A nanobody against a DUF904 domain-containing protein from Variovorax guangxiensis

Target sequence: MSTVPAAGRHDMETLATLLAALDELETRIEKMDRMTCLLMAQIEPAKQLPLREDQVALELAHMTLATLRKTRRMLLARIEEMRGNVG

Starting nanobody (VHH): EVQLVESGGGLVQTGGSLRLSCTASGSISSFYVMGWYRQVPGTQYELVAGIFSNGSTVYEDSVKGRFTISRDNAKNTLYLQMNSLKPEDTGMYYCAGLLERSFTVSWGQGTQVTVSS

Backbone model:
């Protein structure tokens, strides 16, 4: 398999750390998204008035997802900078 | 299960300050996010402020610059410092958190804040 040049090796070690962090973040986002979808399914569309606890749970879950997705965007931007556009 | 108990509400004049406390029966690291909600009777619950496990915060536009959410992990306590209070801040204030283990909400019983003109 291919190898990374020495200068790219230093960037790849730092890049590898960021990619590992991205993988963990993607896993966390996927779990939160799945659990949020399960909660939404329990709150039937035909319900006339959602329970307070369900409304707050959805809002807090969406806020958490938004924060995780913002972190992902920042991490992706750092990864792009490291891949050879910044010296 | 983590229980939440609010305190610090009361009657205060316009321009005054209050500090709300929310004490958890267990570690506040058990939550993905914690927040303060408020309700005027006959209205929906409004998020006032939230704090995430990484320390970042969000605020409702009408309270930005006047309210500060914070936490003390050693005391398992969440705070809401409310400055420059206005009559429209009157309501029942609730502490809430989304538990990581159960993906359910812990919700306190509320503390009344009344701001007189």
């Amino acid at each position: 398999m291919s190898t990374v040049p020495a200068a790219g090796r230093h960037d790849m070690e730092t890049l590898a750390t960021l990619l590992a962090a991205l993988d963990e973040l993607e896993t966390r986002i996927e779990k939160m998204d799945r659990m949020t979808c399960l909660l939404m399914a329990q709150i039937e569309p035909a319900k006339q008035l959602p329970l307070r606890e369900d409304q707050v749970a959805l809002e807090l879950a969406h806020m958490t997802l938004a924060t995780l997705r913002k972190t992902r965007r920042m991490l992706l931007a750092r990864i792009e900078e490291m891949r050879g556009n910044v010296g | 299960e983590v229980q939440l108990v609010e305190s610090g509400g009361g009657l205060v004049q316009t321009g005054g300050s209050l500090r709300l406390s929310c004490t958890a029966s267990g570690s506040i690291s058990s939550f993905y996010v914690m927040g303060w909600y408020r309700q005027v009777p006959g209205t929906q619950y409004e998020l006032v402020a939230g704090i995430f496990s990484n320390g970042s915060t969000v605020y409702e536009d009408s309270v930005k610059g006047r309210f500060t959410i914070s936490r003390d992990n050693a005391k398992n306590t969440l705070y809401l410092q409310m400055n420059s209070l206005k009559p429209e801040d009157t309501g029942m204030y609730y502490c809430a958190g989304l538990l990581e283990r159960s993906f359910t909400v812990s919700w306190g019983q509320g503390t009344q804040v009344t701001v007189s003109s």

The site was a largely nonpolar helical surface around target L60, M63 and T64, with M32 and M35 alongside. The nanobody covered it with all three CDRs and part of its framework, where binder Y37 and Y45 hydrogen-bonded to target E59 and R52, respectively. Numbering is sequential along each chain, and every mutation was made in the binder, on the best design so far, called the template. All structures and binding outcomes described here were computed, not measured.

The first mutant, V105M, replaced a CDR3 valine that rested against target V56 and A57. It was predicted to impair binding. The complex could not be modelled with confidence, but methionine may have been too long for the space.

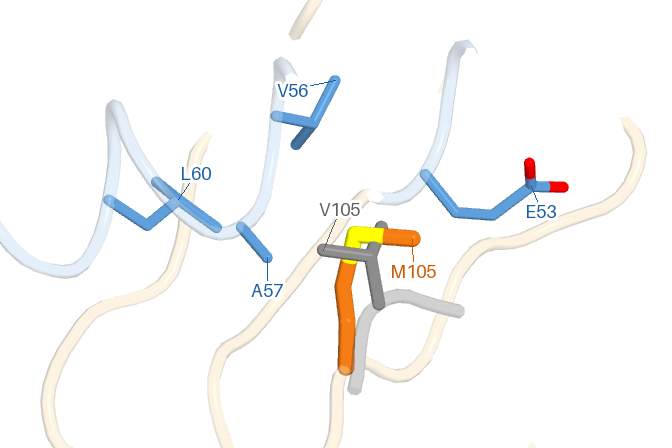
V105M with target E53, V56, A57 and L60, showing the old side chain in gray, the new one in orange and target residues in blue. Here and below, any dashes link polar atoms that lie close in one sampled model; a bond that most other predictions lack is treated as absent in the text.

S56G/E100D changed a CDR2 serine that grazed target T67 and a CDR3 glutamate that just reached target R28. Predicted affinity decreased. No reliable binding mode emerged, and either a looser CDR2 or a shorter acidic side chain could have been responsible.

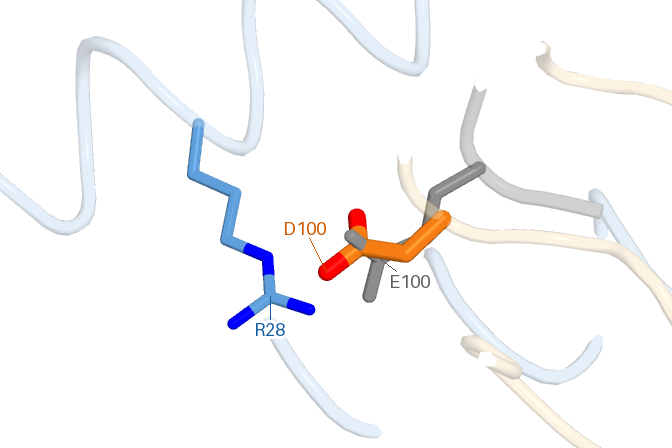
E100D near target R28, with the mutant overlaid on the template's pose.

G50F put an aromatic ring on a CDR2 glycine that had only marginal contact with target M63. The calculation favored this mutant, and it became the template. The phenylalanine lay against target L60 and M63, probably filling a gap and burying nonpolar surface that glycine had left uncovered.

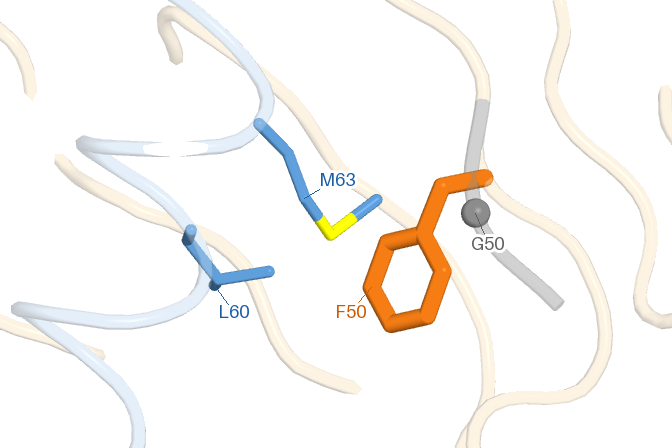
G50F with target L60 and M63.

F103W/V105I enlarged two CDR3 residues: F103, which sat among target M32, M35, T36, L39 and A61, and V105, beside target V56 and A57. The pair was expected to reduce affinity sharply. With no dependable structure, crowding at either position was only a plausible explanation.

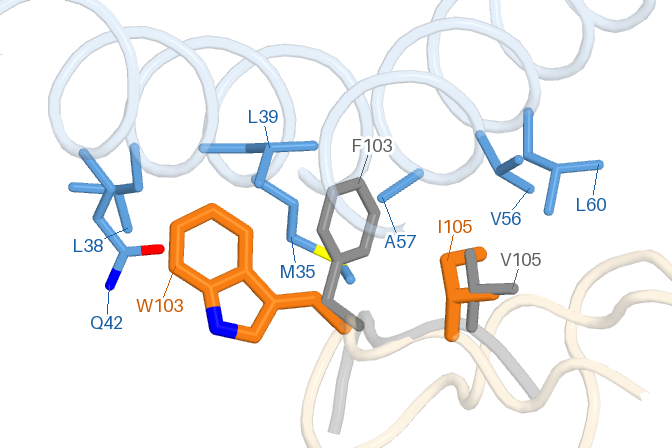
F103W/V105I with target M35, L38, L39, Q42, V56, A57 and L60.

S53T/F103W combined the same tryptophan, at the patch around target M32 and M35, with a change to the CDR2 serine that hydrogen-bonded to target R28. It was strongly disfavored by the calculation, and its placement was uncertain. The shared mutation suggested that an indole was too bulky for this patch, although F103W was never tested alone.

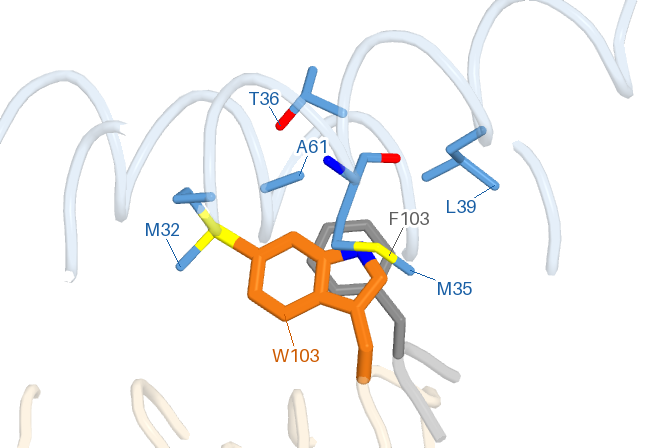
F103W with target M32, M35, T36, L39 and A61.

G97Y added a large side chain at the start of CDR3, where glycine lightly brushed target L60. Predicted affinity decreased steeply, and no trustworthy complex was obtained. Unlike binder position 50, this one may have had no spare room, or the loop may have needed glycine's backbone freedom.

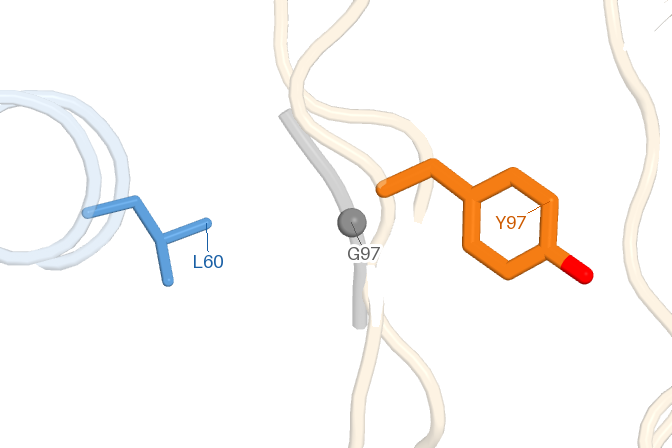
G97Y with target L60.

F103N/V105I exchanged the ring lying on target M32, M35 and their neighbors for a small amide, and enlarged the valine next to target V56 and A57. This was predicted to diminish binding greatly. The new contacts could not be assigned; asparagine would cover a nonpolar patch poorly, but the isoleucine may also have contributed.

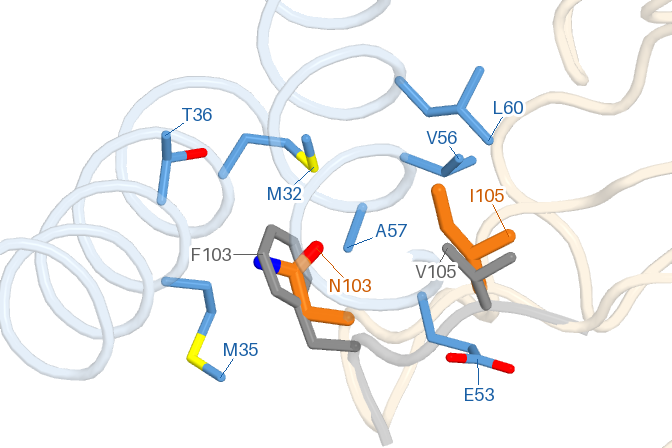
F103N/V105I overlaid on the template's pose, with target M32, M35, T36, E53, V56, A57 and L60.

F52A removed a CDR2 ring that spanned target M63, T64 and T67. The mutation was expected to reduce affinity. Alanine reached only T67, so the likely cost was lost packing along the helix.

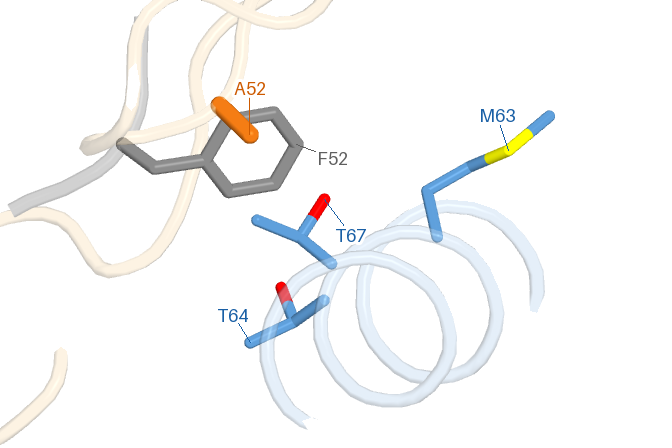
F52A with target M63, T64 and T67.

V105F placed a ring where valine met target V56 and A57. The calculation heavily disfavored it and gave no convincing binding geometry. Taken with the milder loss for methionine, this suggested a tight space that tolerated a rigid ring even less than a flexible chain.

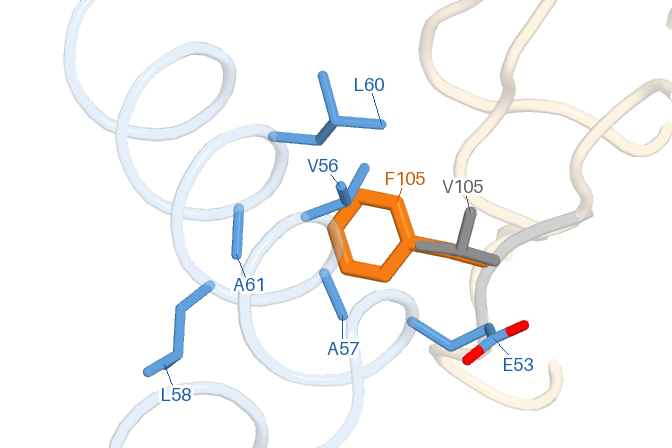
V105F overlaid on the template's pose, with target E53, V56, A57, L58, L60 and A61.

F103I/V105H put a smaller, branched residue in place of the ring on the target's M32 and M35 patch, and a polar ring in place of the valine against target V56 and A57. It was predicted to impair binding severely. The interface was left uncertain, so lost coverage at one position could not be separated from poor fit at the other.

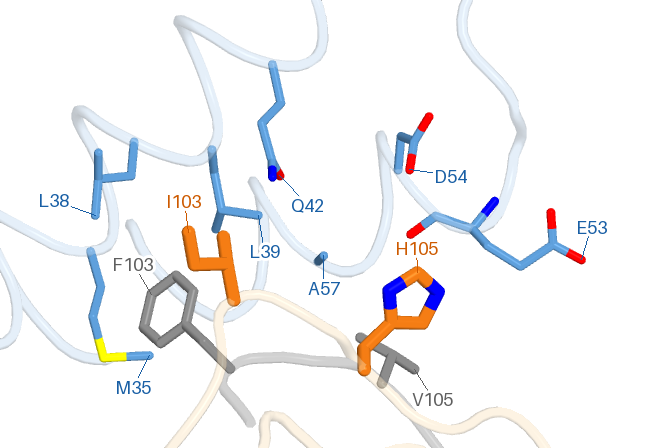
F103I/V105H with target M35, L38, L39, Q42, E53, D54 and A57.

F52I/S56Q altered the CDR2 phenylalanine on target M63, T64 and T67, along with the serine that skimmed T67. The pair was predicted to boost binding and joined G50F in the template. Isoleucine kept target T64 and T67, while glutamine reached out to hydrogen-bond with target T71. Elsewhere, binder Y32 traded target T64 for K31, binder L47 traded target M63 for L60, binder V58 gained target T67, and binder F50 lost target L60. Isoleucine perhaps preserved packing that alanine could not while the longer amide added a polar anchor, but neither mutation was isolated.

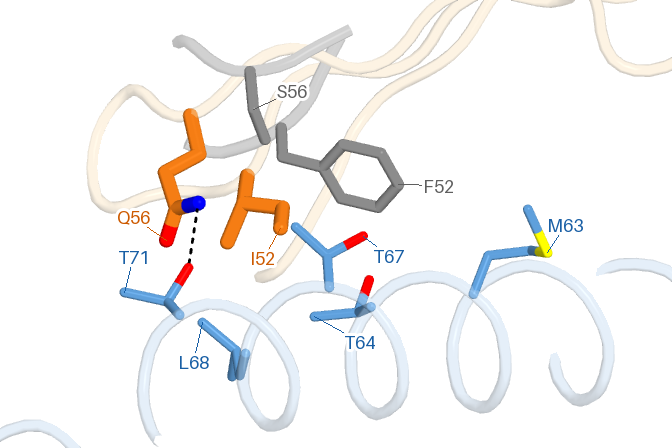
F52I/S56Q with target M63, T64, T67, L68 and T71.

I52L/G97E reshaped the new isoleucine on target T64 and T67 and put a charge on the glycine at the edge of target L60. A large decrease in predicted affinity followed, without a credible model of the complex. A carboxylate beside a nonpolar leucine could have been costly to bury, though I52L could not be cleared.

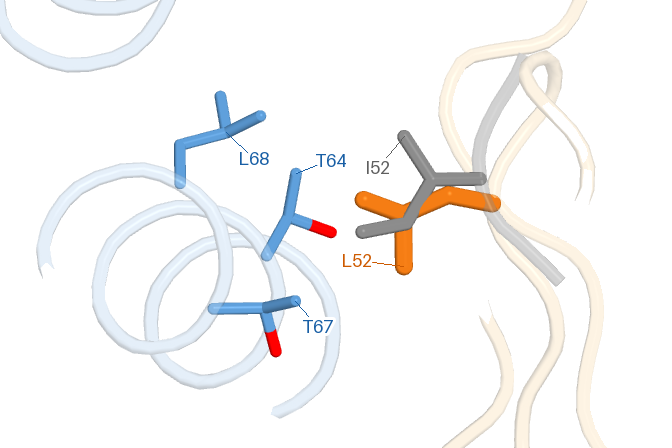
I52L with target T64, T67 and L68.

L98I moved the branch point of a CDR3 leucine that, in this template, touched target A57 and A61. It was expected to reduce affinity substantially. Isoleucine contacted target L60 and A61, while binder F103 lost target A61 and binder V105 lost target E53 and V56. There were gains too: binder Y37 hydrogen-bonded to the backbone of target V56, and binder L47 and F50 picked up target M63 and L60, respectively. Branching nearer the backbone may have unsettled CDR3, but the contacts did not readily explain so large a loss.

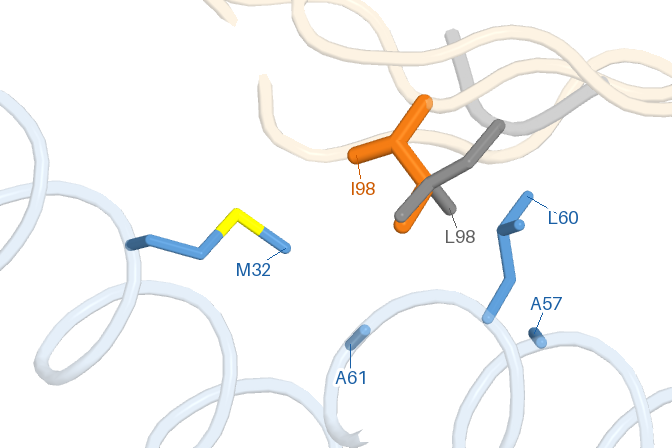
L98I with target M32, A57, L60 and A61.

Y32L/L98S replaced a CDR1 tyrosine lying against target K31 and M32, and the leucine on target A57 and A61. The mutant was strongly disfavored by the calculation and could not be placed reliably. Serine probably gave up nonpolar packing in the middle of the site, with the share due to Y32L unknown.

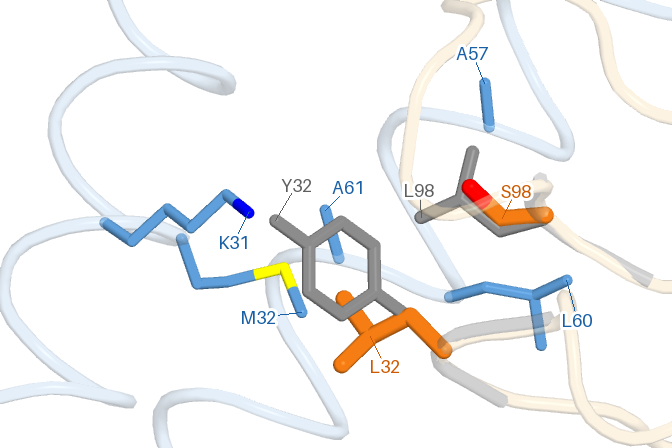
Y32L/L98S overlaid on the template's pose, with target K31, M32, A57, L60 and A61.

Q56N/G97D shortened the amide that hydrogen-bonded to target T71 and substituted aspartate for the glycine near target L60. This was predicted to diminish binding markedly. No well-defined complex resulted. Asparagine may have fallen short of T71, but the result also fitted the earlier signs that binder position 97 needed glycine.

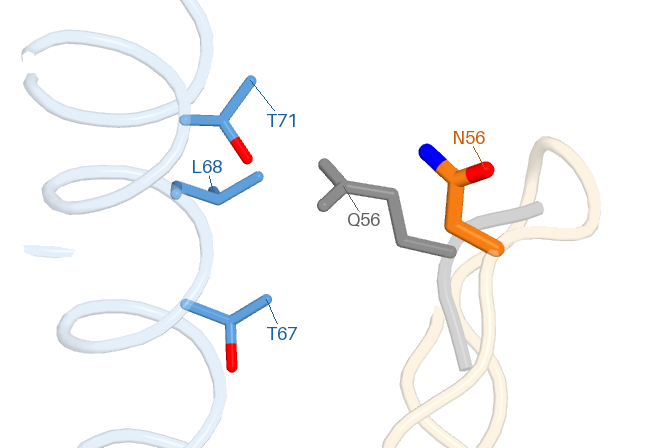
Q56N overlaid on the template's pose, with target T67, L68 and T71.

Y32I/S53Y exchanged the tyrosine on target K31 and M32 for isoleucine, and the serine hydrogen-bonded to target R28 for tyrosine. Predicted affinity increased, and both mutations were kept. Binder I32 retained target M32, while binder Y53 lay against target R28 and L68. Binder E100 now formed a salt bridge with target R28, binder I52 reached target L68, and binder Q56 took over the contact with target T67 from binder V58. Wider packing and the ion pair plausibly outweighed the lost hydrogen bond, though the credit could not be divided between the mutations.

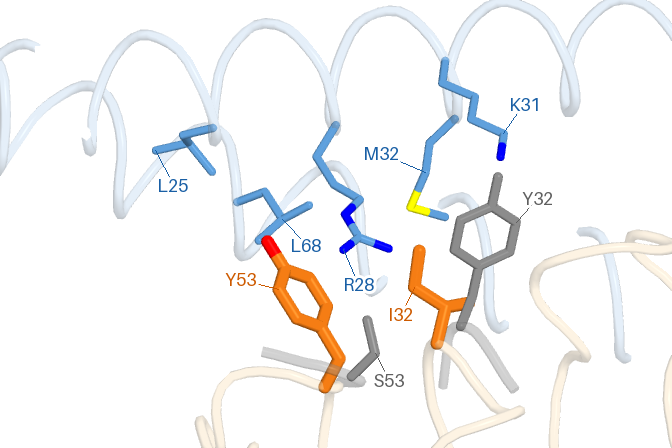
Y32I/S53Y with target L25, R28, K31, M32 and L68.

The best design overall thus carried Y32I/G50F/F52I/S53Y/S56Q. Its interface was modelled with confidence, and it was expected to enhance affinity greatly over the starting nanobody.

Final sequence: EVQLVESGGGLVQTGGSLRLSCTASGSISSFIVMGWYRQVPGTQYELVAFIIYNGQTVYEDSVKGRFTISRDNAKNTLYLQMNSLKPEDTGMYYCAGLLERSFTVSWGQGTQVTVSS

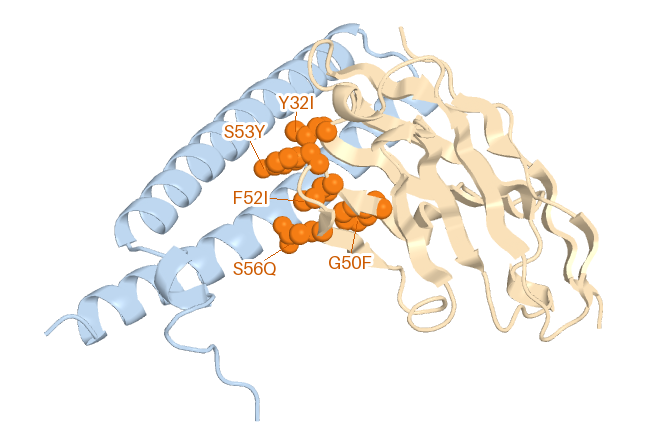
The whole final complex, with the target in pale blue, the binder in pale orange and side chains that differ from the start as orange spheres.

For this target, the predictions favored a closely fitted, nonpolar set of CDR3 contacts: phenylalanine at 103 over target M32, M35, T36 and A61, leucine at 98 against target A57, L60 and A61, a compact valine at 105 beside target V56 and A57, and glycine at 97. Binder V33, Y37, Y45, L47 and W107 covered the helix from target R52 to L60, but were never varied.

The predicted gains centered on CDR2, with an aromatic ring at 50 for target M63 and, as one pair, isoleucine at 52 for target T64 and T67 and a long hydrogen-bonding amide at 56 for target T71. Tyrosine at 53 for target R28 and L68 was favored together with CDR1 isoleucine at 32 for target M32, alongside the native glutamate at 100 that paired with R28. The calculations argued against larger residues at 105, a beta-branched isoleucine at 98, trimming 52 to alanine, and bulky or acidic residues at 97. They also argued against replacing binder F103, although that evidence, like that for the acids at 97, came only from double mutants.